Biochemist: The target is a glutaredoxin family protein from Microbacteriaceae.

Target sequence: MAGRAAGGAIRGLAYAGRMSATVLTLVGKPGCHLCDDARGVVTQVLEGLDATRAAEVTLEERSILDDPALADRFAEEIPVLLIDGRVHNYWRIDAERLRQALVER

Starting minibinder: SKVTVEEVIEIIENSPEGEVEEILLEFEDEEEGRRFLKALMRELRKRGRFPNFYRFEEDGKYYYIISLVEED

Structure prediction before any mutation:
């Protein structure tokens, strides 16, 4: 039996910090039915993640009405879902593809 | 050998129901693909169509998959 100090491993160094969370950004606008549908799909996928992975994912919602640069980029393509700043999907969201993208990272 | 926006629209509009489920588009240049996609989406919007556009990158190339199977 090794005389390993198991209690020493809990001094917090191994848990000092988390890497950046995966950031989902859903770009849309108020009154957009397709955007509401996309939010529903994203929310359901997130609710299906195991607790550890769910804690690593943050959903940010942005409106083209609040940000001229977003409007310039995406006004004709909303809803847009970005993963860590890169477009994953336009318009309708495929739940299984999104789930795989979040699990296989 | 590059496909045009008009050719993609023709496939979407004129393919027999259910024969084409997905269209894969491949681009060497990200901005070229973005411009193509925006033009294509503009035409689909005029026609009231909003399919799934999945975007990914692989081996330095840029891909879009357009899913034509609609949920009722």
């Amino acid at each position: 039996m090794a005389g390993r100090a198991a209690g020493g491993a809990i001094r917090g160094l191994a848990y000092a910090g988390r890497m950046s969370a995966t950031v989902l950004t859903l770009v849309g606008k108020p009154g957009c039915h397709l955007c509401d549908d996309a939010r529903g799909v994203v929310t359901q996928v997130l609710e299906g993640l195991d607790a550890t992975r769910a804690a690593e994912v943050t959903l940010e919602e942005r409106s083209i009405l609040d940000d001229p640069a977003l409007a310039d980029r995406f006004a004709e393509e909303i809803p847009v879902l970005l993963i860590d700043g890169r477009v994953h999907n336009y318009w309708r969201i495929d739940a299984e593809r999104l789930r795989q993208a979040l699990v296989e990272r | 050998s590059k496909v045009t926006v008009e050719e993609v629209i023709e496939i979407i509009e004129n393919s027999p129901e259910g024969e084409v489920e997905e269209i894969l588009l491949e681009f060497e240049d990200e901005e070229e693909g973005r411009r193509f996609l925006k033009a294509l989406m503009r035409e689909l919007r005029k026609r009231g169509r909003f399919p799934n556009f999945y975007r990914f990158e692989e081996d330095g190339k840029y891909y879009y998959i357009i899913s034509l199977v609609e949920e009722d």

Structural biologist: Every structure and effect on binding here comes from computation, not experiment.

Biochemist: What is the expected effect of P51L on binding?

Structural biologist: It is expected to enhance binding, so this mutant becomes the reference. Pro51, in a binder loop, rests against the target's Trp91. Leucine instead makes a backbone-to-backbone hydrogen bond with the target's Arg92, plausibly because it has the amide hydrogen that proline lacks. The hydrogen bond to target Asn89 also shifts from binder Asn52 to the backbone of Phe53.

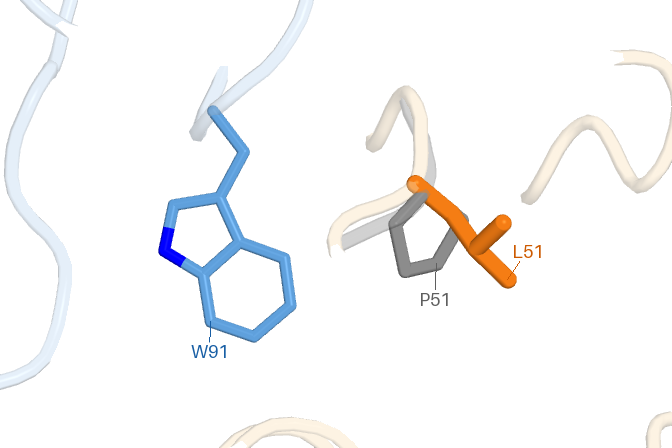
P51L near target Trp91, with the old side chain gray, the new one orange and target residues blue. These views use one predicted model apiece and draw its polar contacts as dashes; the text goes by what most predictions agree on, which may be fewer bonds.

Biochemist: With R34D, would the complex be more or less stable?

Structural biologist: Much less stable, by prediction. Arg34, on the binder's second helix, only grazes the target's Arg73, yet the aspartate mutant has no reliable docked position. That faint contact doesn't explain so large a loss.

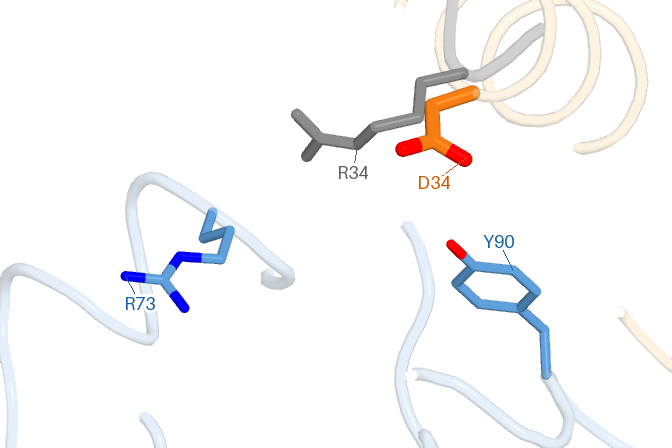
R34D laid onto the reference pose, with target Arg73 and Tyr90.

Biochemist: Would R45L strengthen the binder's grip?

Structural biologist: No, the modelled grip is far weaker. Arg45, on the same helix, hydrogen-bonds to the backbone of the target's Glu76 and lies against that residue and Trp91. Leucine's shorter side chain cannot donate that bond and just brushes Trp91, which probably accounts for the loss.

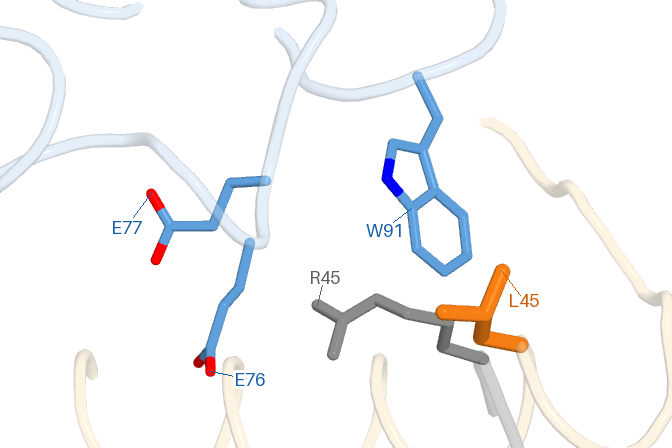
R45L with target Glu76, Glu77 and Trp91.

Biochemist: What's F53N likely to do?

Structural biologist: Likely diminish binding severely. Phe53, on the binder's second strand, bonds through its backbone to the target's Asn89 and Tyr90 and nestles against Tyr90 and Trp91. With asparagine, the binder's placement becomes uncertain. A small polar side chain presumably suits those aromatic rings poorly.

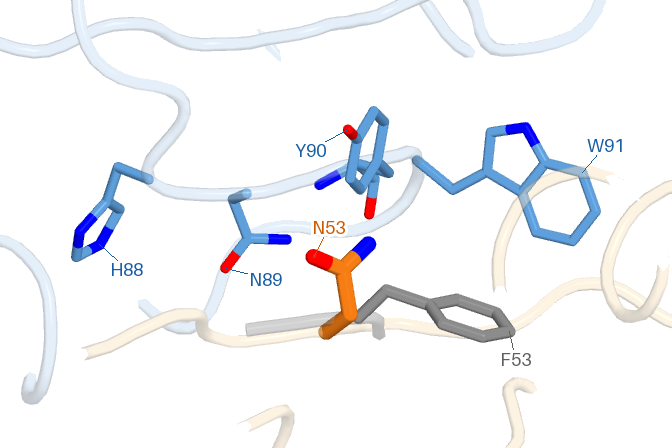
F53N laid onto the reference pose, with target His88, Asn89, Tyr90 and Trp91.

Biochemist: What should I expect from E30D, R34G and N52Y together?

Structural biologist: Expect diminished binding. Shortening binder Glu30 loses a salt bridge to the target's Arg86, and Gly34 gives up a light touch on target Arg73. Tyr52 extends beyond the target's Arg92 to Ile93 and Asp94, and binder Lys38 gains a salt bridge to target Glu77. The gains apparently don't compensate, though this mutant cannot separate the edits.

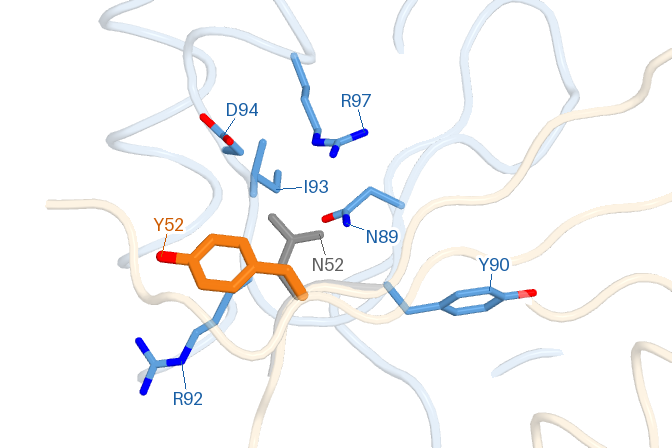
N52Y with target Asn89, Arg92, Ile93 and Asp94.

Biochemist: Would E22N make the complex more or less stable?

Structural biologist: Far less stable in the prediction, with no dependable binding arrangement. Glu22, on the binder's first strand, forms a salt bridge with the target's Arg97. Asparagine is shorter and neutral, so losing that pairing is the likely cause.

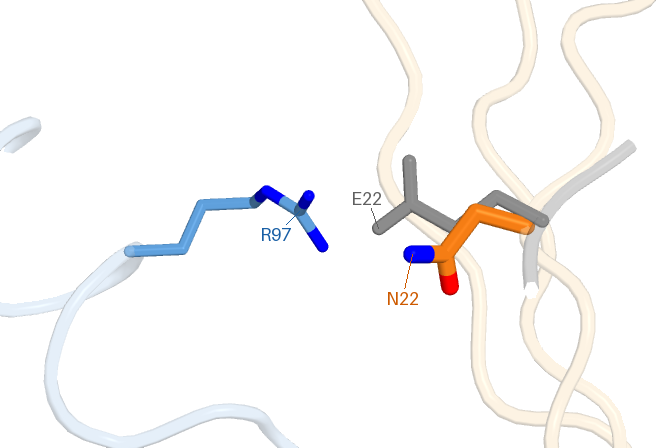
E22N laid onto the reference pose, with target Arg97.

Biochemist: Would L37V, M41K and E57I tighten the grip?

Structural biologist: No, the computed grip weakens greatly, and the docking is uncertain. In the reference, Leu37 touches the target's Tyr90, Met41 lies across its Glu77, Tyr90 and Trp91, and Glu57 pairs with its Arg86. The edits trim a hydrophobic contact, put a charge by the aromatic rings and remove a salt bridge. Any of those could hurt.

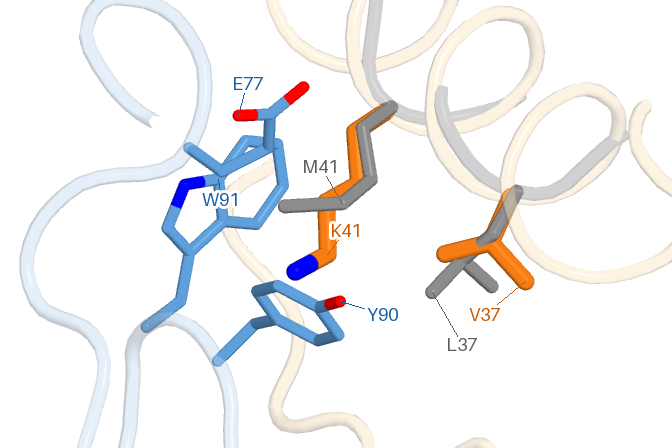
M41K and L37V laid onto the reference pose, with target Glu77, Tyr90 and Trp91.

Biochemist: What's Y62R likely to do to binding?

Structural biologist: Likely reduce it sharply. Tyr62, on the binder's third strand, only skims the target's Arg86, and arginine makes no lasting contact. Repulsion between positive charges is possible, but the contacts alone leave the drop unexplained.

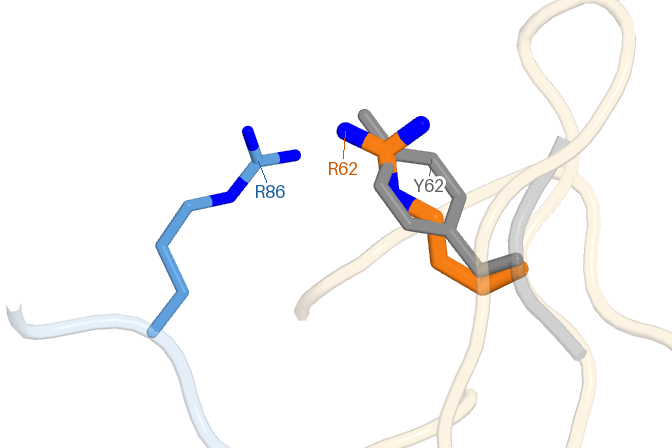
Y62R with target Arg86.

Biochemist: What is the expected effect of N52Y alone?

Structural biologist: It is expected to diminish binding greatly. Asn52, on the binder's second strand, leans on the target's Arg92. Tyrosine again adds Ile93 and Asp94, and binder Tyr54 gains a hydrogen bond to the backbone of target Asp94. The added contacts don't explain the loss, though the bulky ring may fit badly here.

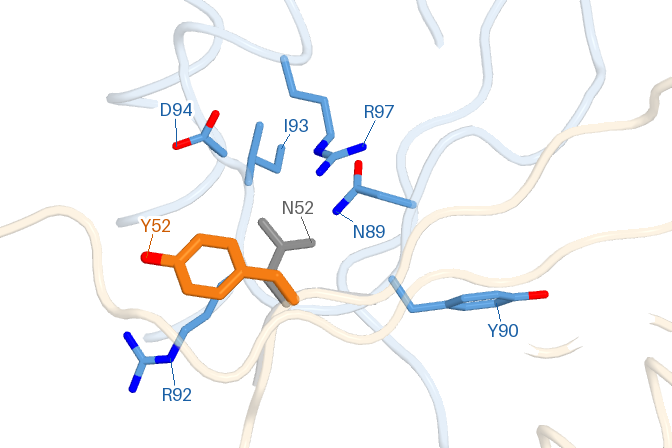
N52Y with target Asn89, Arg92, Ile93 and Asp94.

Biochemist: If E22L went in, would the complex be more or less stable?

Structural biologist: Predicted to be much less stable, with no convincing placement. Leucine cannot form the salt bridge to the target's Arg97. A polar and a hydrophobic replacement both fare badly, which suggests the negative charge matters.

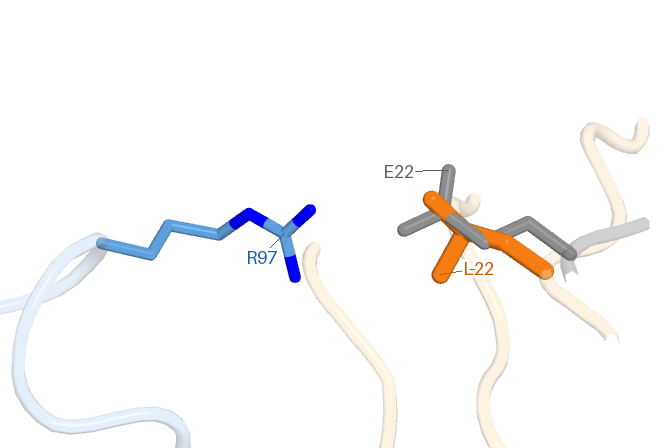
E22L laid onto the reference pose, with target Arg97.

Biochemist: Would M41W, L51I and F53L strengthen the hold?

Structural biologist: No, the predicted hold is far weaker, and the binder's position is unresolved. Binder Met41 and Phe53 both meet the target's Tyr90 and Trp91, while Leu51 bonds to its Arg92 backbone. All three stay hydrophobic, so shape may be the problem, but no single edit can be blamed.

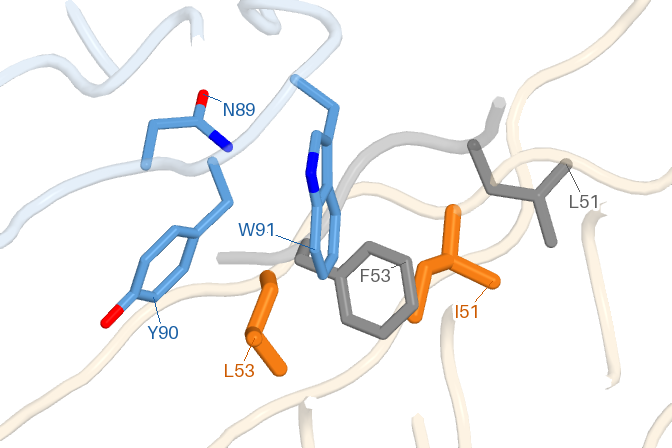
F53L and L51I with target Asn89, Tyr90 and Trp91.

Biochemist: What's F53I likely to do?

Structural biologist: Likely enhance binding, and it joins P51L in the reference. Isoleucine keeps the backbone bonds to the target's Asn89 and Tyr90, and the packing against Tyr90 and Trp91. Binder Asn52 regains its bond to target Asn89, while Lys38 leaves target Glu77. A beta-branched side chain favors strands, so it may steady this one while still covering the rings.

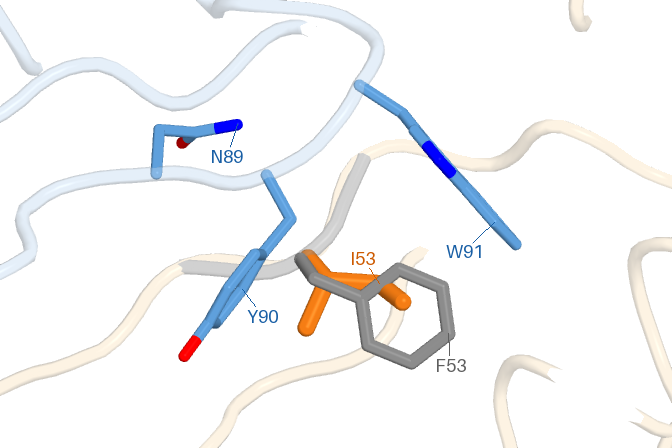
F53I with target Asn89, Tyr90 and Trp91.

Biochemist: What effect do you expect from F50M, Y54V and I65E?

Structural biologist: I expect weaker binding. Met50 retains phenylalanine's contacts, Val54 loses the target's His88 but keeps its Arg97, and Glu65 gains a salt bridge to that arginine. Elsewhere, binder Arg45 loses its salt bridge to target Glu76 and its contact with Trp91, and Ile53 loses its bond to target Asn89. Those indirect losses may matter, but their source isn't isolated.

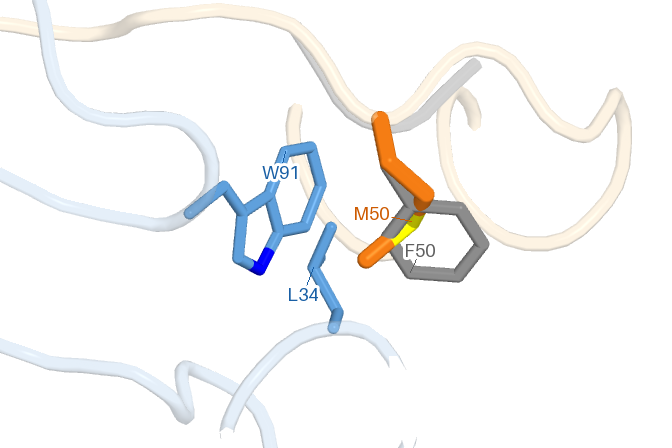
F50M with target Leu34 and Trp91.

Biochemist: Would M41A, Y54V and R55V leave the complex more or less stable?

Structural biologist: Far less stable, as modelled. Ala41 keeps the target's Trp91 but no longer reaches Glu77 or Tyr90, and Val54 again loses target His88. Val55 preserves the backbone pairing with His88 and adds packing, but drops a hydrogen bond to target Val87. Thinner cover over the aromatic rings is one possible cause among several.

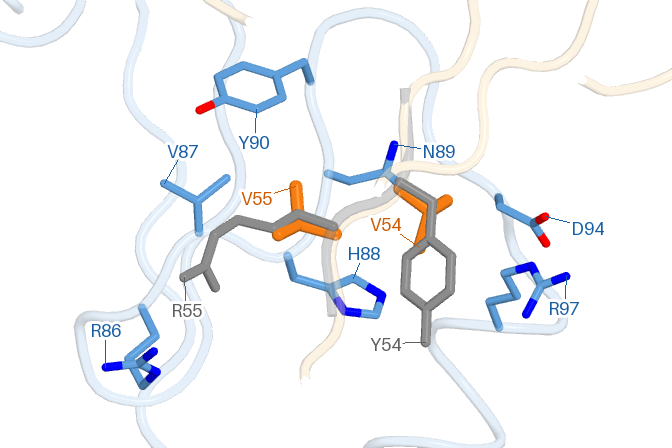
R55V and Y54V with target Val87, His88, Tyr90 and Arg97.

Biochemist: Would L37M, N52S and Y54V strengthen the grip?

Structural biologist: Yes, the predicted grip is stronger, and all three enter the reference. Ser52 keeps asparagine's hydrogen bonds to the target's Asn89 and Arg92 backbone with a smaller side chain. Met37 gives up leucine's contact with target Tyr90, and Val54 keeps only target Arg97. The contacts don't explain the gain, and no edit can take the credit alone.

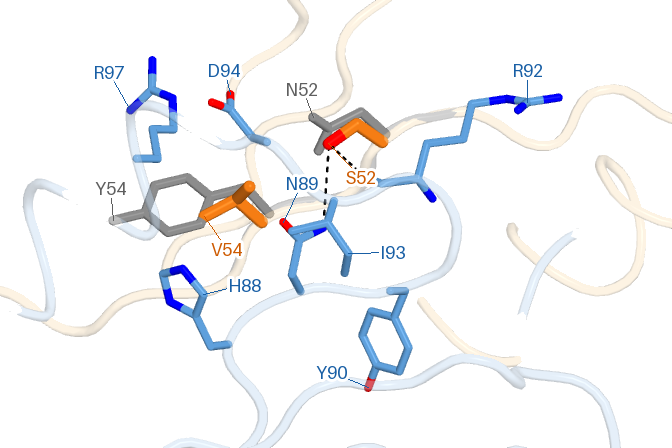
N52S and Y54V with target His88, Asn89, Arg92 and Arg97.

Biochemist: What's F50M likely to do by itself?

Structural biologist: Likely nothing, so the reference keeps Phe50. In this binder loop, either residue sits against the target's Leu34 and Trp91 and bonds through its backbone to Arg92. A sizeable hydrophobic side chain seems sufficient, with or without a ring.

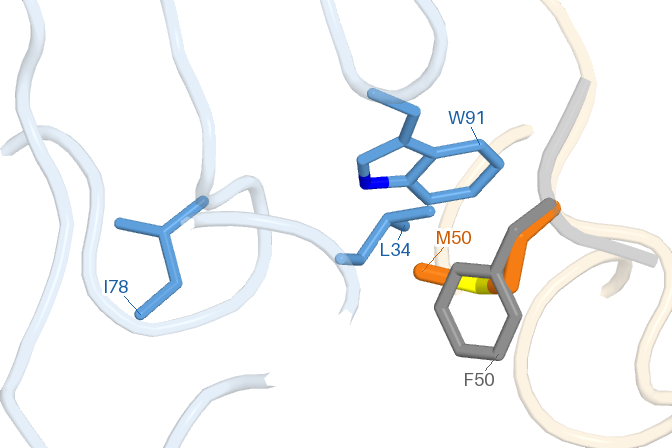
F50M with target Leu34, Ile78 and Trp91.

Biochemist: What is the expected effect of S67D?

Structural biologist: Essentially none is expected, and it isn't kept. Ser67, on the binder's third strand, has no regular partner on the target. Aspartate comes near the target's Asp94, but the like charges appear to be tolerated.

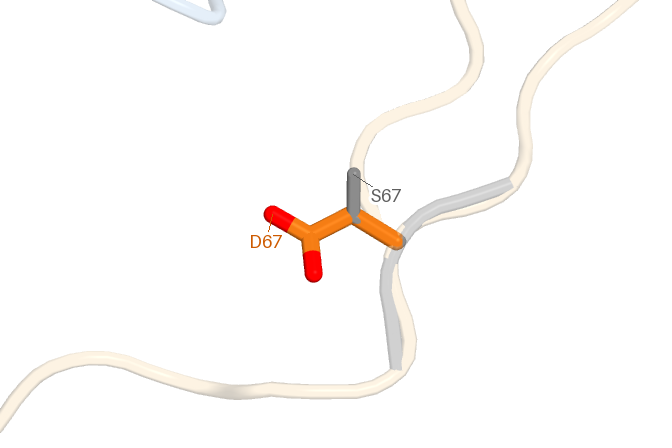
S67D, with no target residue close enough to draw.

Biochemist: With E17R, E31R and G33A, would the complex be more or less stable?

Structural biologist: About equally stable by computation, so the reference stands. Binder position 17 is in a loop, and 31 and 33 are in the second helix. None engages the target consistently before or after, which may be why even two charge reversals make little net difference.

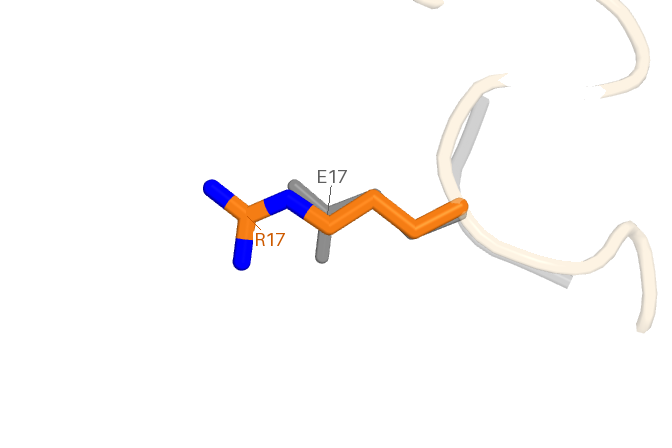
E17R, with no target residue close enough to draw.

Biochemist: Would S15G strengthen the grip?

Structural biologist: No, predicted binding stays roughly where it is, and Ser15 remains. Neither serine nor glycine in this binder loop makes sustained contact with the target.

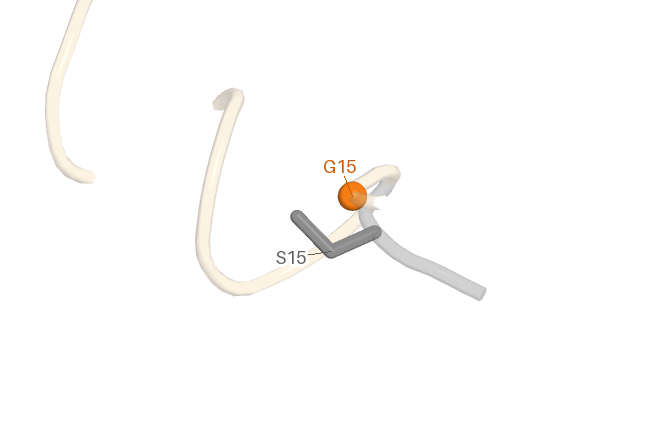
S15G, with no target residue close enough to draw.

Biochemist: Which design comes out best?

Structural biologist: The one carrying L37M, P51L, N52S, F53I and Y54V. It is predicted to bind far better than the start, and its interface is modelled with confidence.

Final sequence: SKVTVEEVIEIIENSPEGEVEEILLEFEDEEEGRRFMKALMRELRKRGRFLSIVRFEEDGKYYYIISLVEED

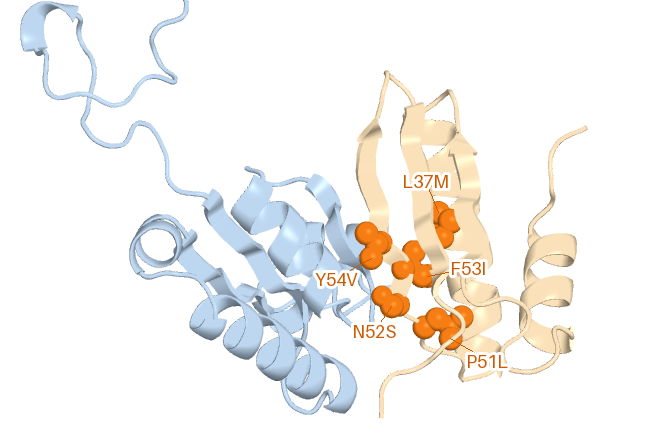
The whole final complex, with the target pale blue, the binder pale orange and side chains that differ from the start as orange spheres.

Biochemist: So what does this target want from a binder?

Structural biologist: The predictions favor a loop and strand, binder positions 50 to 55, whose backbone pairs with the target from His88 to Arg92. They prefer leucine over proline at 51 and isoleucine over phenylalanine at 53, with a small hydrogen-bonding residue at 52. Hydrophobic side chains at binder positions 41, 44, 50 and 53 surround the target's Trp91, with 41 and 53 also covering Tyr90.

Around that core, they favor complementary charges, most clearly binder Glu22 opposite target Arg97. In the best design, binder Glu30 and Glu57 also pair with target Arg86, while binder Lys38 and Arg42 pair with target Glu77 and Glu76, respectively.

On the binder, the predictions argue against neutralizing Glu22, putting tyrosine at 52 or putting asparagine at 53. They also favor keeping Arg34, Arg45 and Tyr62, since even a residue with slight contacts can be costly to replace.